# Substitutions in a minibinder against glycine cleavage system protein H

The target was glycine cleavage system protein H from Paraconexibacter.

Target sequence: MRGTYIEVDGFTLDPGLLYDPQTHMWVEPRDGGIVRVGFDPLGRETSGDIVSLSFVPVGTVVDRGGSFGDVEAAKLVGPLLSPVAGTVRAHSADALADPGMVNHDPLGAWLVELEPDPGTPPADGLLTGDALPEWFSAEVARFRAKGMIAE

Starting binder sequence: MSFREEAREVLEEIAELYERGLTRSPRFRELLRRLRRLIRRAERNPELLEELLEVAEEVQEEAFPDIEIEIEVQEVNGKIRVKFGIFLRRRR

Co-folded model of the target and the binder:
Amino acid sequence: MRGTYIEVDGFTLDPGLLYDPQTHMWVEPRDGGIVRVGFDPLGRETSGDIVSLSFVPVGTVVDRGGSFGDVEAAKLVGPLLSPVAGTVRAHSADALADPGMVNHDPLGAWLVELEPDPGTPPADGLLTGDALPEWFSAEVARFRAKGMIAE
Amino acid sequence: MSFREEAREVLEEIAELYERGLTRSPRFRELLRRLRRLIRRAERNPELLEELLEVAEEVQEEAFPDIEIEIEVQEVNGKIRVKFGIFLRRRR
């Protein structure tokens, strides 16, 4: 149900996106077998304000959980971890030029496009639709218990 | 300056600015860039990684009881990856 957002514990989710519970990145399938990836709202919230992004070169092959770049943010310095195995096919010039768009609208701010590996379902291990409220609520509780987000 | 000395300087000032709420300052951004370079060196050198982990613990314990500095280390496909995080400690 694209365009019908849900609210979970004060966070907005798009139930039509696919969500990686390991990386807190969303995945959006596109025409031509391409996917877009970006931060889910917890991934964005726990990083703090993003200051800069960098991405590996177009053509780089990444594994699931492998790095497609780096982030520098107020609470986090580290690799950007891919929710899918594939090949980087495009960078978001807008996100590179203005990381503030990711801070304000993580669901609308894609980072890279990937071509998933042949024969590997891009949705493997990802959550969507009716699975999201219970999963995301549990994740919010977990991060609050660690002091990583405000109550 | 040695790796250990630079790591301590960078982490101490990051923690100080974080406690003061000055995470949007130009100085804080400069420190994040320096930390990224230190992390990249540590990812390629196990001795430097051990030093970074030791320094982070020392900085937190010796000067910043109200924050937690987290250095997360993973090995994926034979490569070491390091993530820095900082947050307020929860009180019981």

All structures and binding outcomes here were predicted by a model, and none was measured experimentally.

## 1. Positions 81, 82 and 86

The first variant changed binder arginine 81 to phenylalanine, valine 82 to tyrosine and isoleucine 86 to aspartate, all in the second strand. Arg81 grazed target Ser67, and Val82 grazed target Val77, Gly78 and Pro79. Ile86 packed against target Lys75 and shared a backbone hydrogen bond with it.

Predicted affinity was lower, so the starting design remained the parent. The model could not place the variant reliably, and no single substitution could be blamed.

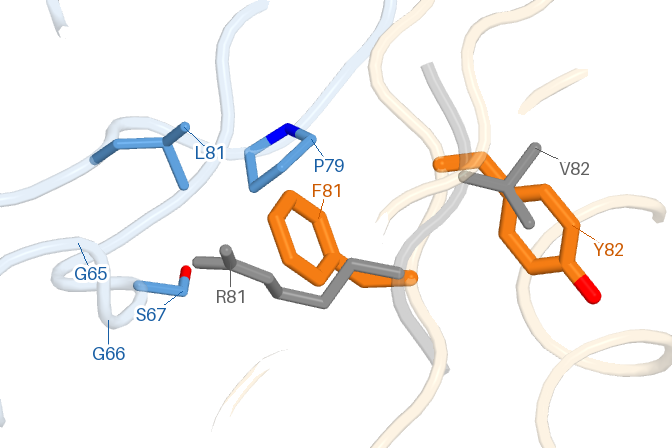
Arginine 81 to phenylalanine and valine 82 to tyrosine, overlaid on the parent's pose near target Ser67 and Pro79, with old side chains gray, new ones orange and target residues blue. These views use one predicted model apiece and draw its polar contacts as dashes; some don't hold up in repeat predictions, and the text doesn't count them.

## 2. Position 82

Binder valine 82, in light contact with target Val77 to Pro79, was changed to alanine. The substitution was computed to be unfavorable and was dropped. No dependable pose emerged. Branched side chains favor strands, so valine may have been supporting the binder's own fold.

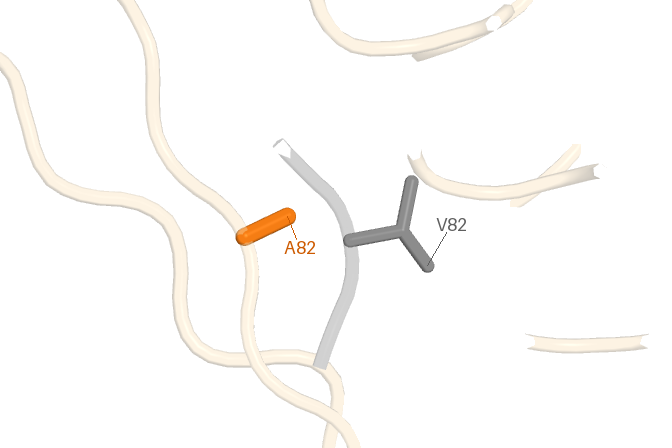
Valine 82 to alanine, with no target residue near enough to show.

## 3. Positions 33, 36 and 84

This variant changed arginine 33 to lysine, arginine 36 to lysine and phenylalanine 84 to histidine. In the binder's second helix, Arg33 brushed target Glu72, while Arg36 formed salt bridges with target Asp70 and Glu72 and a hydrogen bond with Ser54. Phe84 packed on target Val77 and paired with its backbone.

By the model, the variant was less likely to bind, and it was discarded. Its placement was uncertain. Losing arginine's broad hydrogen-bonding group or phenylalanine's nonpolar ring could each have contributed.

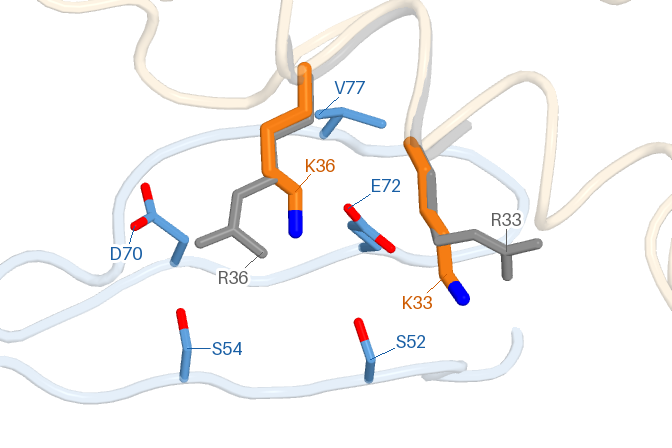
Arginine 33 to lysine and arginine 36 to lysine, overlaid on the parent's pose near target Ser54, Asp70 and Glu72.

## 4. Position 36

Binder arginine 36, which bridged target Asp70 and Glu72, was changed to tyrosine. This was expected to hurt, and the parent stood. No convincing complex formed, probably because a neutral ring could not replace a positive charge beside these acids.

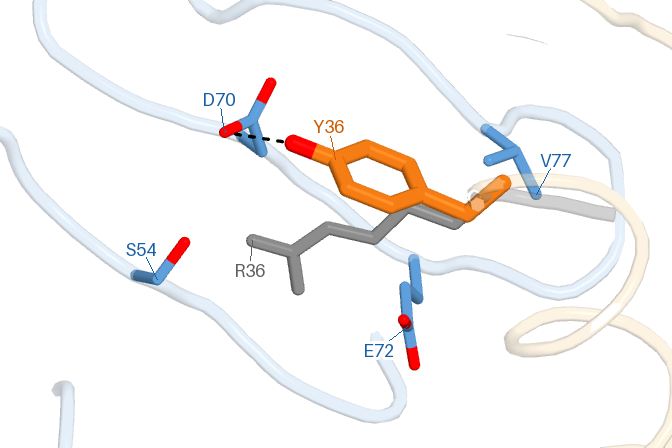
Arginine 36 to tyrosine, beside target Ser54, Asp70, Glu72 and Val77.

## 5. Positions 24, 70 and 90

The substitutions were arginine 24 to glutamine, glutamate 70 to leucine and arginine 90 to lysine. Binder Arg24, in a loop, formed a salt bridge with target Asp49. Binder Glu70 grazed target Lys146, and Arg90 rested on target Ala145.

The variant was expected to be a weaker binder and was set aside. Its pose was unresolved. Removing charges that complemented the target was a plausible cause, though none was tested alone.

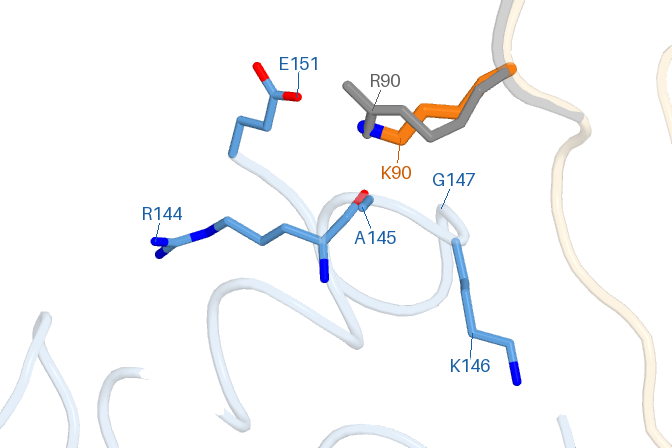
Arginine 90 to lysine, overlaid on the parent's pose near target Ala145 and Lys146.

## 6. Positions 28, 29 and 83

Here phenylalanine 28 went to methionine, arginine 29 to methionine and lysine 83 to glutamate. The original residues packed against target Ala74, Val51 and Leu76, respectively.

Predicted affinity fell, leaving the parent in place. The model found no trustworthy pose. Lost helix packing or added negative charge against an acidic target might have been responsible.

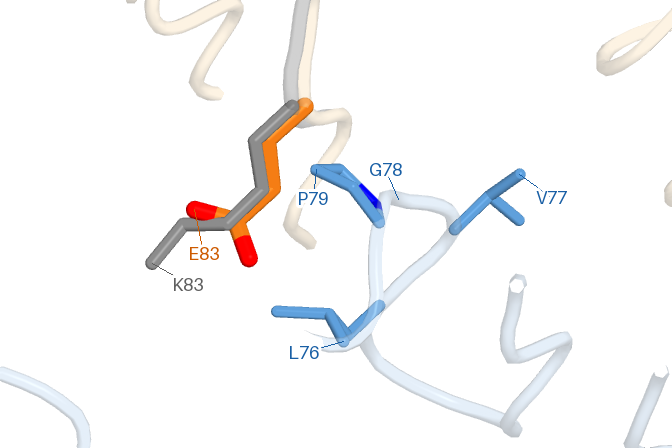
Lysine 83 to glutamate, beside target Leu76, Gly78 and Pro79.

## 7. Position 81

Binder arginine 81, which only skimmed target Ser67, was changed to serine. The change was computed to be favorable, and the variant became the parent. Ser81 packed against target Pro79, suggesting that it fitted this spot more easily than the long, charged arginine.

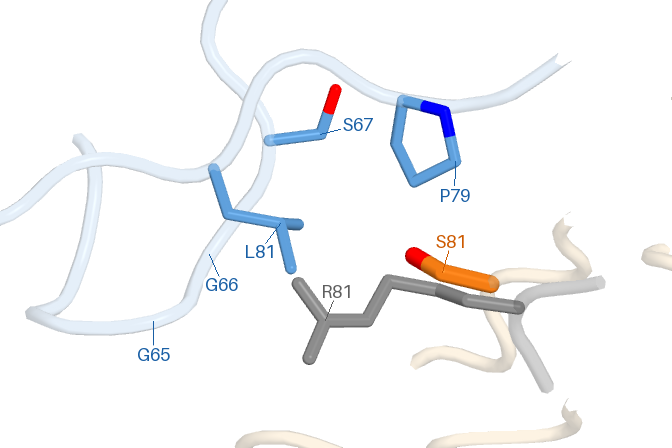
Arginine 81 to serine, near target Ser67 and Pro79.

## 8. Positions 18, 32 and 82

This variant combined tyrosine 18 to phenylalanine, leucine 32 to asparagine and valine 82 to tryptophan. Tyr18, in the first helix, lay against target Lys75. Leu32 packed on target Glu72, Ala73 and Val77, and Val82 grazed target Val77 to Pro79.

Predicted affinity was far lower, and the variant was rejected. It had no reliable pose. A polar residue in a largely nonpolar contact and a bulky ring at position 82 were both possible causes.

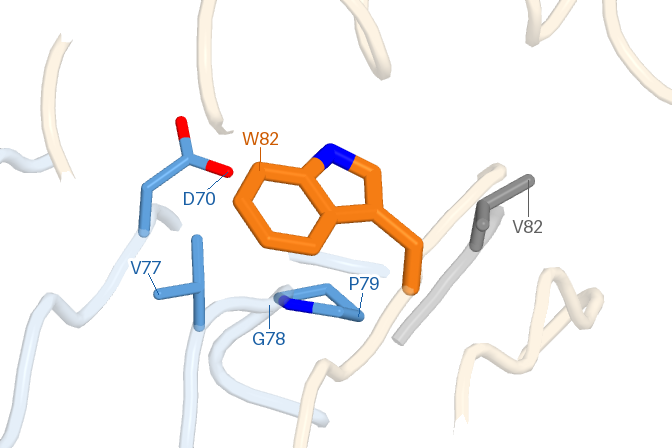
Valine 82 to tryptophan, overlaid on the parent's pose near target Val77, Gly78 and Pro79.

## 9. Position 32

Binder leucine 32, packed on target Glu72, Ala73 and Val77, was changed to phenylalanine. Predicted affinity hardly moved, and leucine was kept. The ring lay against target Lys75, Leu76 and Val77, while binder Tyr18 lost target Lys75, and binder Thr23 and Phe28 lost target Ala74. The extra bulk apparently traded some contacts for others.

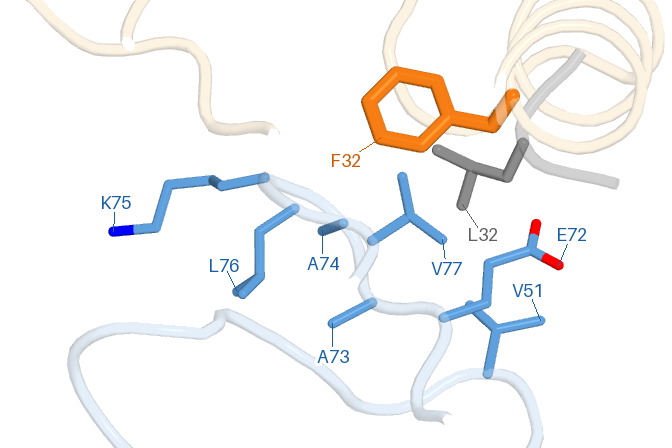
Leucine 32 to phenylalanine, beside target Ala73, Lys75, Leu76 and Val77.

## 10. Position 86

Binder isoleucine 86 was changed to phenylalanine. It had packed on target Lys75 and hydrogen-bonded to it through the backbone. The variant was expected to be a stronger binder and became the parent.

The backbone bond survived, but the packing on Lys75 disappeared, as did that of binder Thr23 on target Ala74 and Phe84 on target Val77. These contacts did not explain the gain.

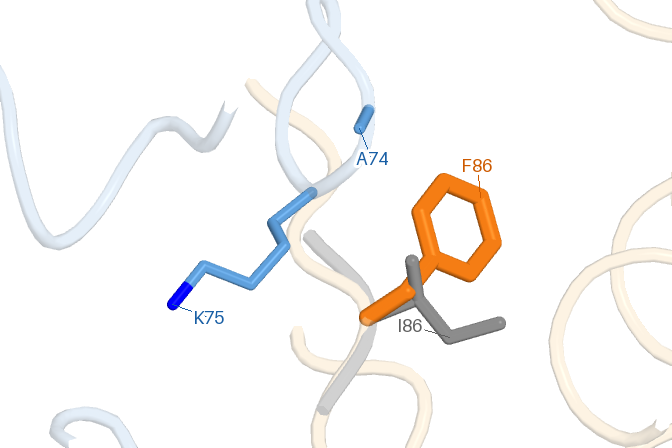
Isoleucine 86 to phenylalanine, near target Ala74 and Lys75.

## 11. Position 82

Binder valine 82, still grazing target Val77 to Pro79, was changed to proline. The model made this variant much less likely to bind, so valine stayed. Pro82 only brushed target Pro79. Binder Asn77 lost its hold on target Asp63, and binder Glu70 lost a salt bridge to target Lys146. Proline lacks a backbone amide hydrogen and may have distorted the strand.

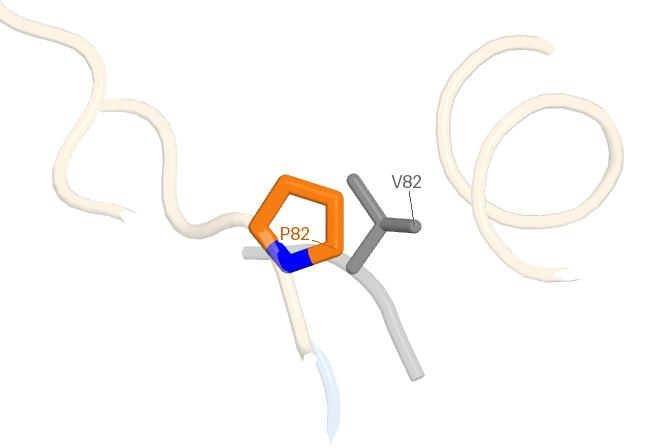
Valine 82 to proline, with no target residue within drawing range.

## 12. Position 74

In the binder's first strand, glutamine 74 lightly touched target Gly65 and Leu81, and it was changed to asparagine. Predicted affinity was higher, and the substitution was carried forward. The shorter amide hydrogen-bonded to the Gly65 backbone. This may have outweighed losing binder Glu70's salt bridge to target Lys146 and Asn77's packing on target Asp63.

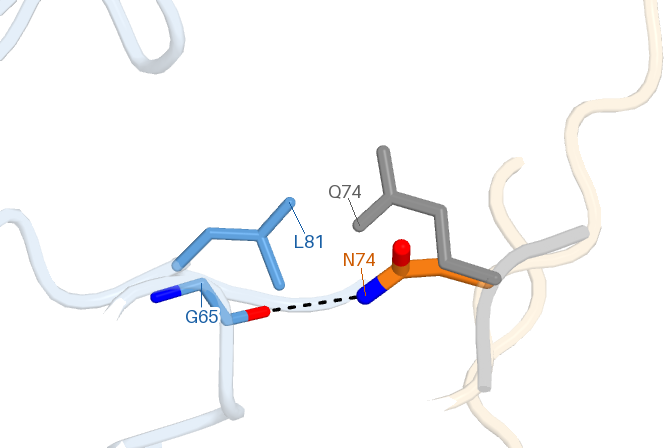
Glutamine 74 to asparagine, beside target Gly65 and Leu81.

## 13. Position 81

Binder serine 81, resting on target Pro79, was changed to glutamine. This was expected to help and gave the next parent. Gln81 hydrogen-bonded to the backbone of target Gly65 and Ser67 and packed on Gly66. Binder Asn74 gave up its bond to Gly65, while Asn77 regained its packing on target Asp63. Glutamine probably had the reach and polarity to suit this glycine-rich loop's exposed backbone.

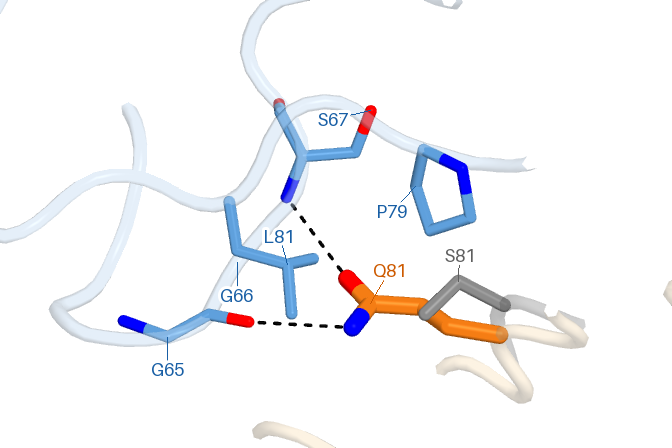
Serine 81 to glutamine, beside target Gly65, Gly66, Ser67 and Pro79.

## 14. Position 88

Binder leucine 88, which had no consistent contact with the target, was changed to proline. The variant was about as likely to bind, by the model, and was not adopted. Pro88 also stayed clear of the target, although binder Phe87 gained packing on target Lys75. Proline may have been tolerated because it sat near the strand's end.

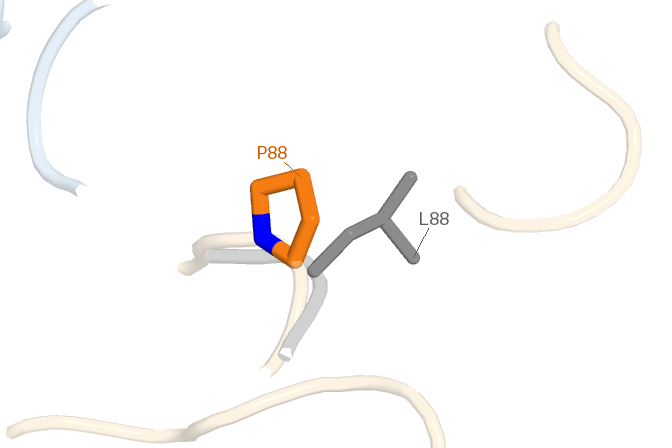
Leucine 88 to proline, with no target residue close enough to appear.

## 15. Position 87

Binder phenylalanine 87, packed against target Met148, was changed to histidine. The substitution was computed to be roughly neutral, and the parent was retained. His87 packed on target Gly147 and hydrogen-bonded to its backbone, seemingly an even exchange for the nonpolar contact.

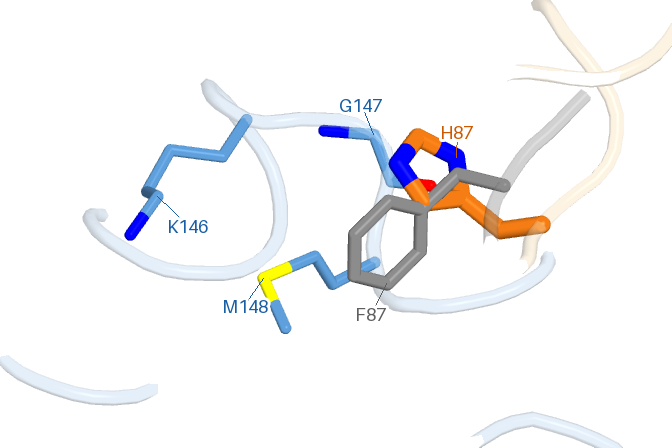
Phenylalanine 87 to histidine, near target Lys146, Gly147 and Met148.

## 16. Position 82

Valine 82 to proline was tried on the current parent, where valine still skimmed target Val77 to Pro79. It was computed to be strongly unfavorable and was dropped. Pro82 made no lasting target contact, binder Gln81 lost its bonds to the target loop, and Asn77 no longer packed on target Asp63. New packing by binder Thr23, Leu32 and Arg36 did not compensate, again suggesting that the strand's shape mattered.

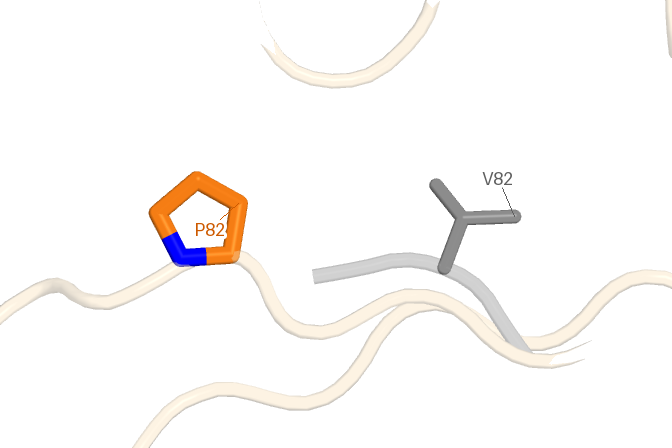
Valine 82 to proline, with the parent overlaid on the new pose and no target residue near enough to show.

## 17. Positions 18, 85 and 87

This variant changed tyrosine 18 to glutamate, glycine 85 to serine and phenylalanine 87 to histidine. Tyr18 packed on target Lys75, Gly85 grazed the same residue, and Phe87 packed on target Met148.

By the model it was more likely to bind, and it became the parent. Glu18 brushed target Ala74 and Lys75, and Ser85 brushed target Lys75 and Leu76. His87 kept the Met148 contact and hydrogen-bonded to the backbone of target Lys146, whose salt bridge with binder Glu70 returned. Histidine alone had made little difference, so the gain probably involved the other substitutions or the combination.

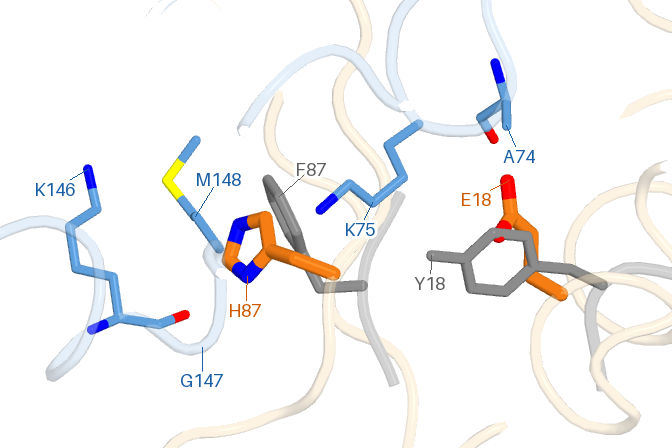
Tyrosine 18 to glutamate and phenylalanine 87 to histidine, near target Lys75, Lys146 and Met148.

## 18. Position 83

Binder lysine 83, lying across target Leu76, Gly78 and Pro79, was changed to threonine. Predicted affinity was essentially unchanged, and lysine was kept. Thr83 packed only on Leu76, suggesting that the longer reach added little.

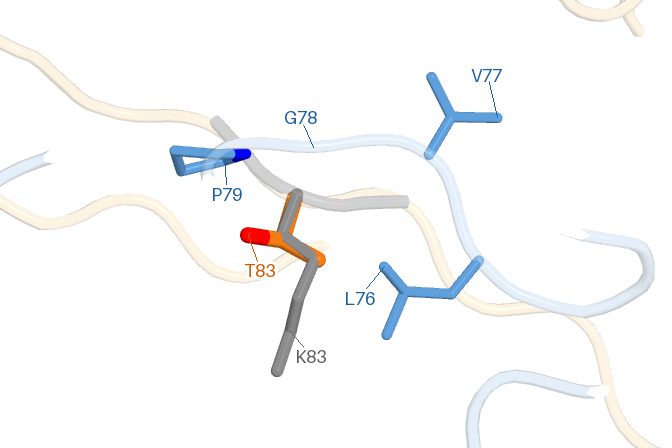
Lysine 83 to threonine, beside target Leu76, Gly78 and Pro79.

## What the predictions favored

The best design was variant 17, with a confidently modelled interface and a predicted affinity far above the start. It carried Glu18, Asn74, Gln81, Ser85, Phe86 and His87.

Final binder sequence: MSFREEAREVLEEIAELEERGLTRSPRFRELLRRLRRLIRRAERNPELLEELLEVAEEVQEEAFPDIEIEIEVNEVNGKIQVKFSFHLRRRR

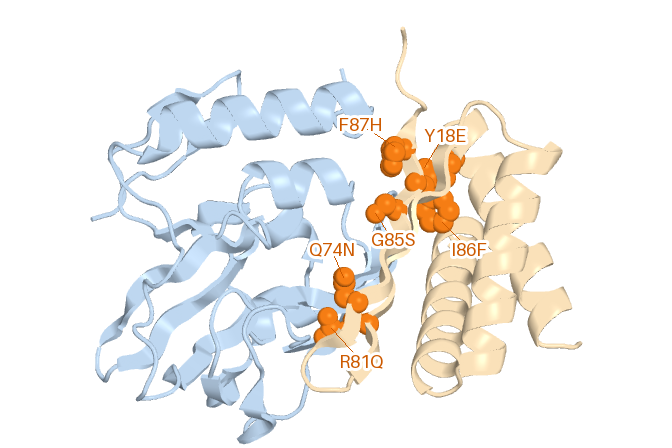
The final complex, with the target pale blue, the binder pale orange and side chains that differ from the start as orange spheres.

The predictions favored a binder strand paired with the target backbone, through Phe84 at target Val77 and Phe86 at target Lys75. Alongside it, nonpolar binder Leu32, Leu35 and Ile39 covered target Val77, and Phe28 covered target Ala74. Positive side chains met the target's acids: Arg36 at Asp70 and Glu72, Arg40 at Asp70 and Arg24 at Asp49. Of these arginines, only Arg36 was tested alone.

At the target loop from Asp63 to Ser67, the model favored neutral amides, namely binder Asn74, Asn77 and Gln81. Binder Glu70 and His87 engaged target Lys146. Position 32 accepted leucine or phenylalanine, position 83 lysine or threonine, and position 87 phenylalanine or histidine.

The predictions argued against removing the charge at binder position 36 and against replacing Val82, especially with proline. Every variant that altered that valine was expected to bind more weakly, although it hardly touched the target.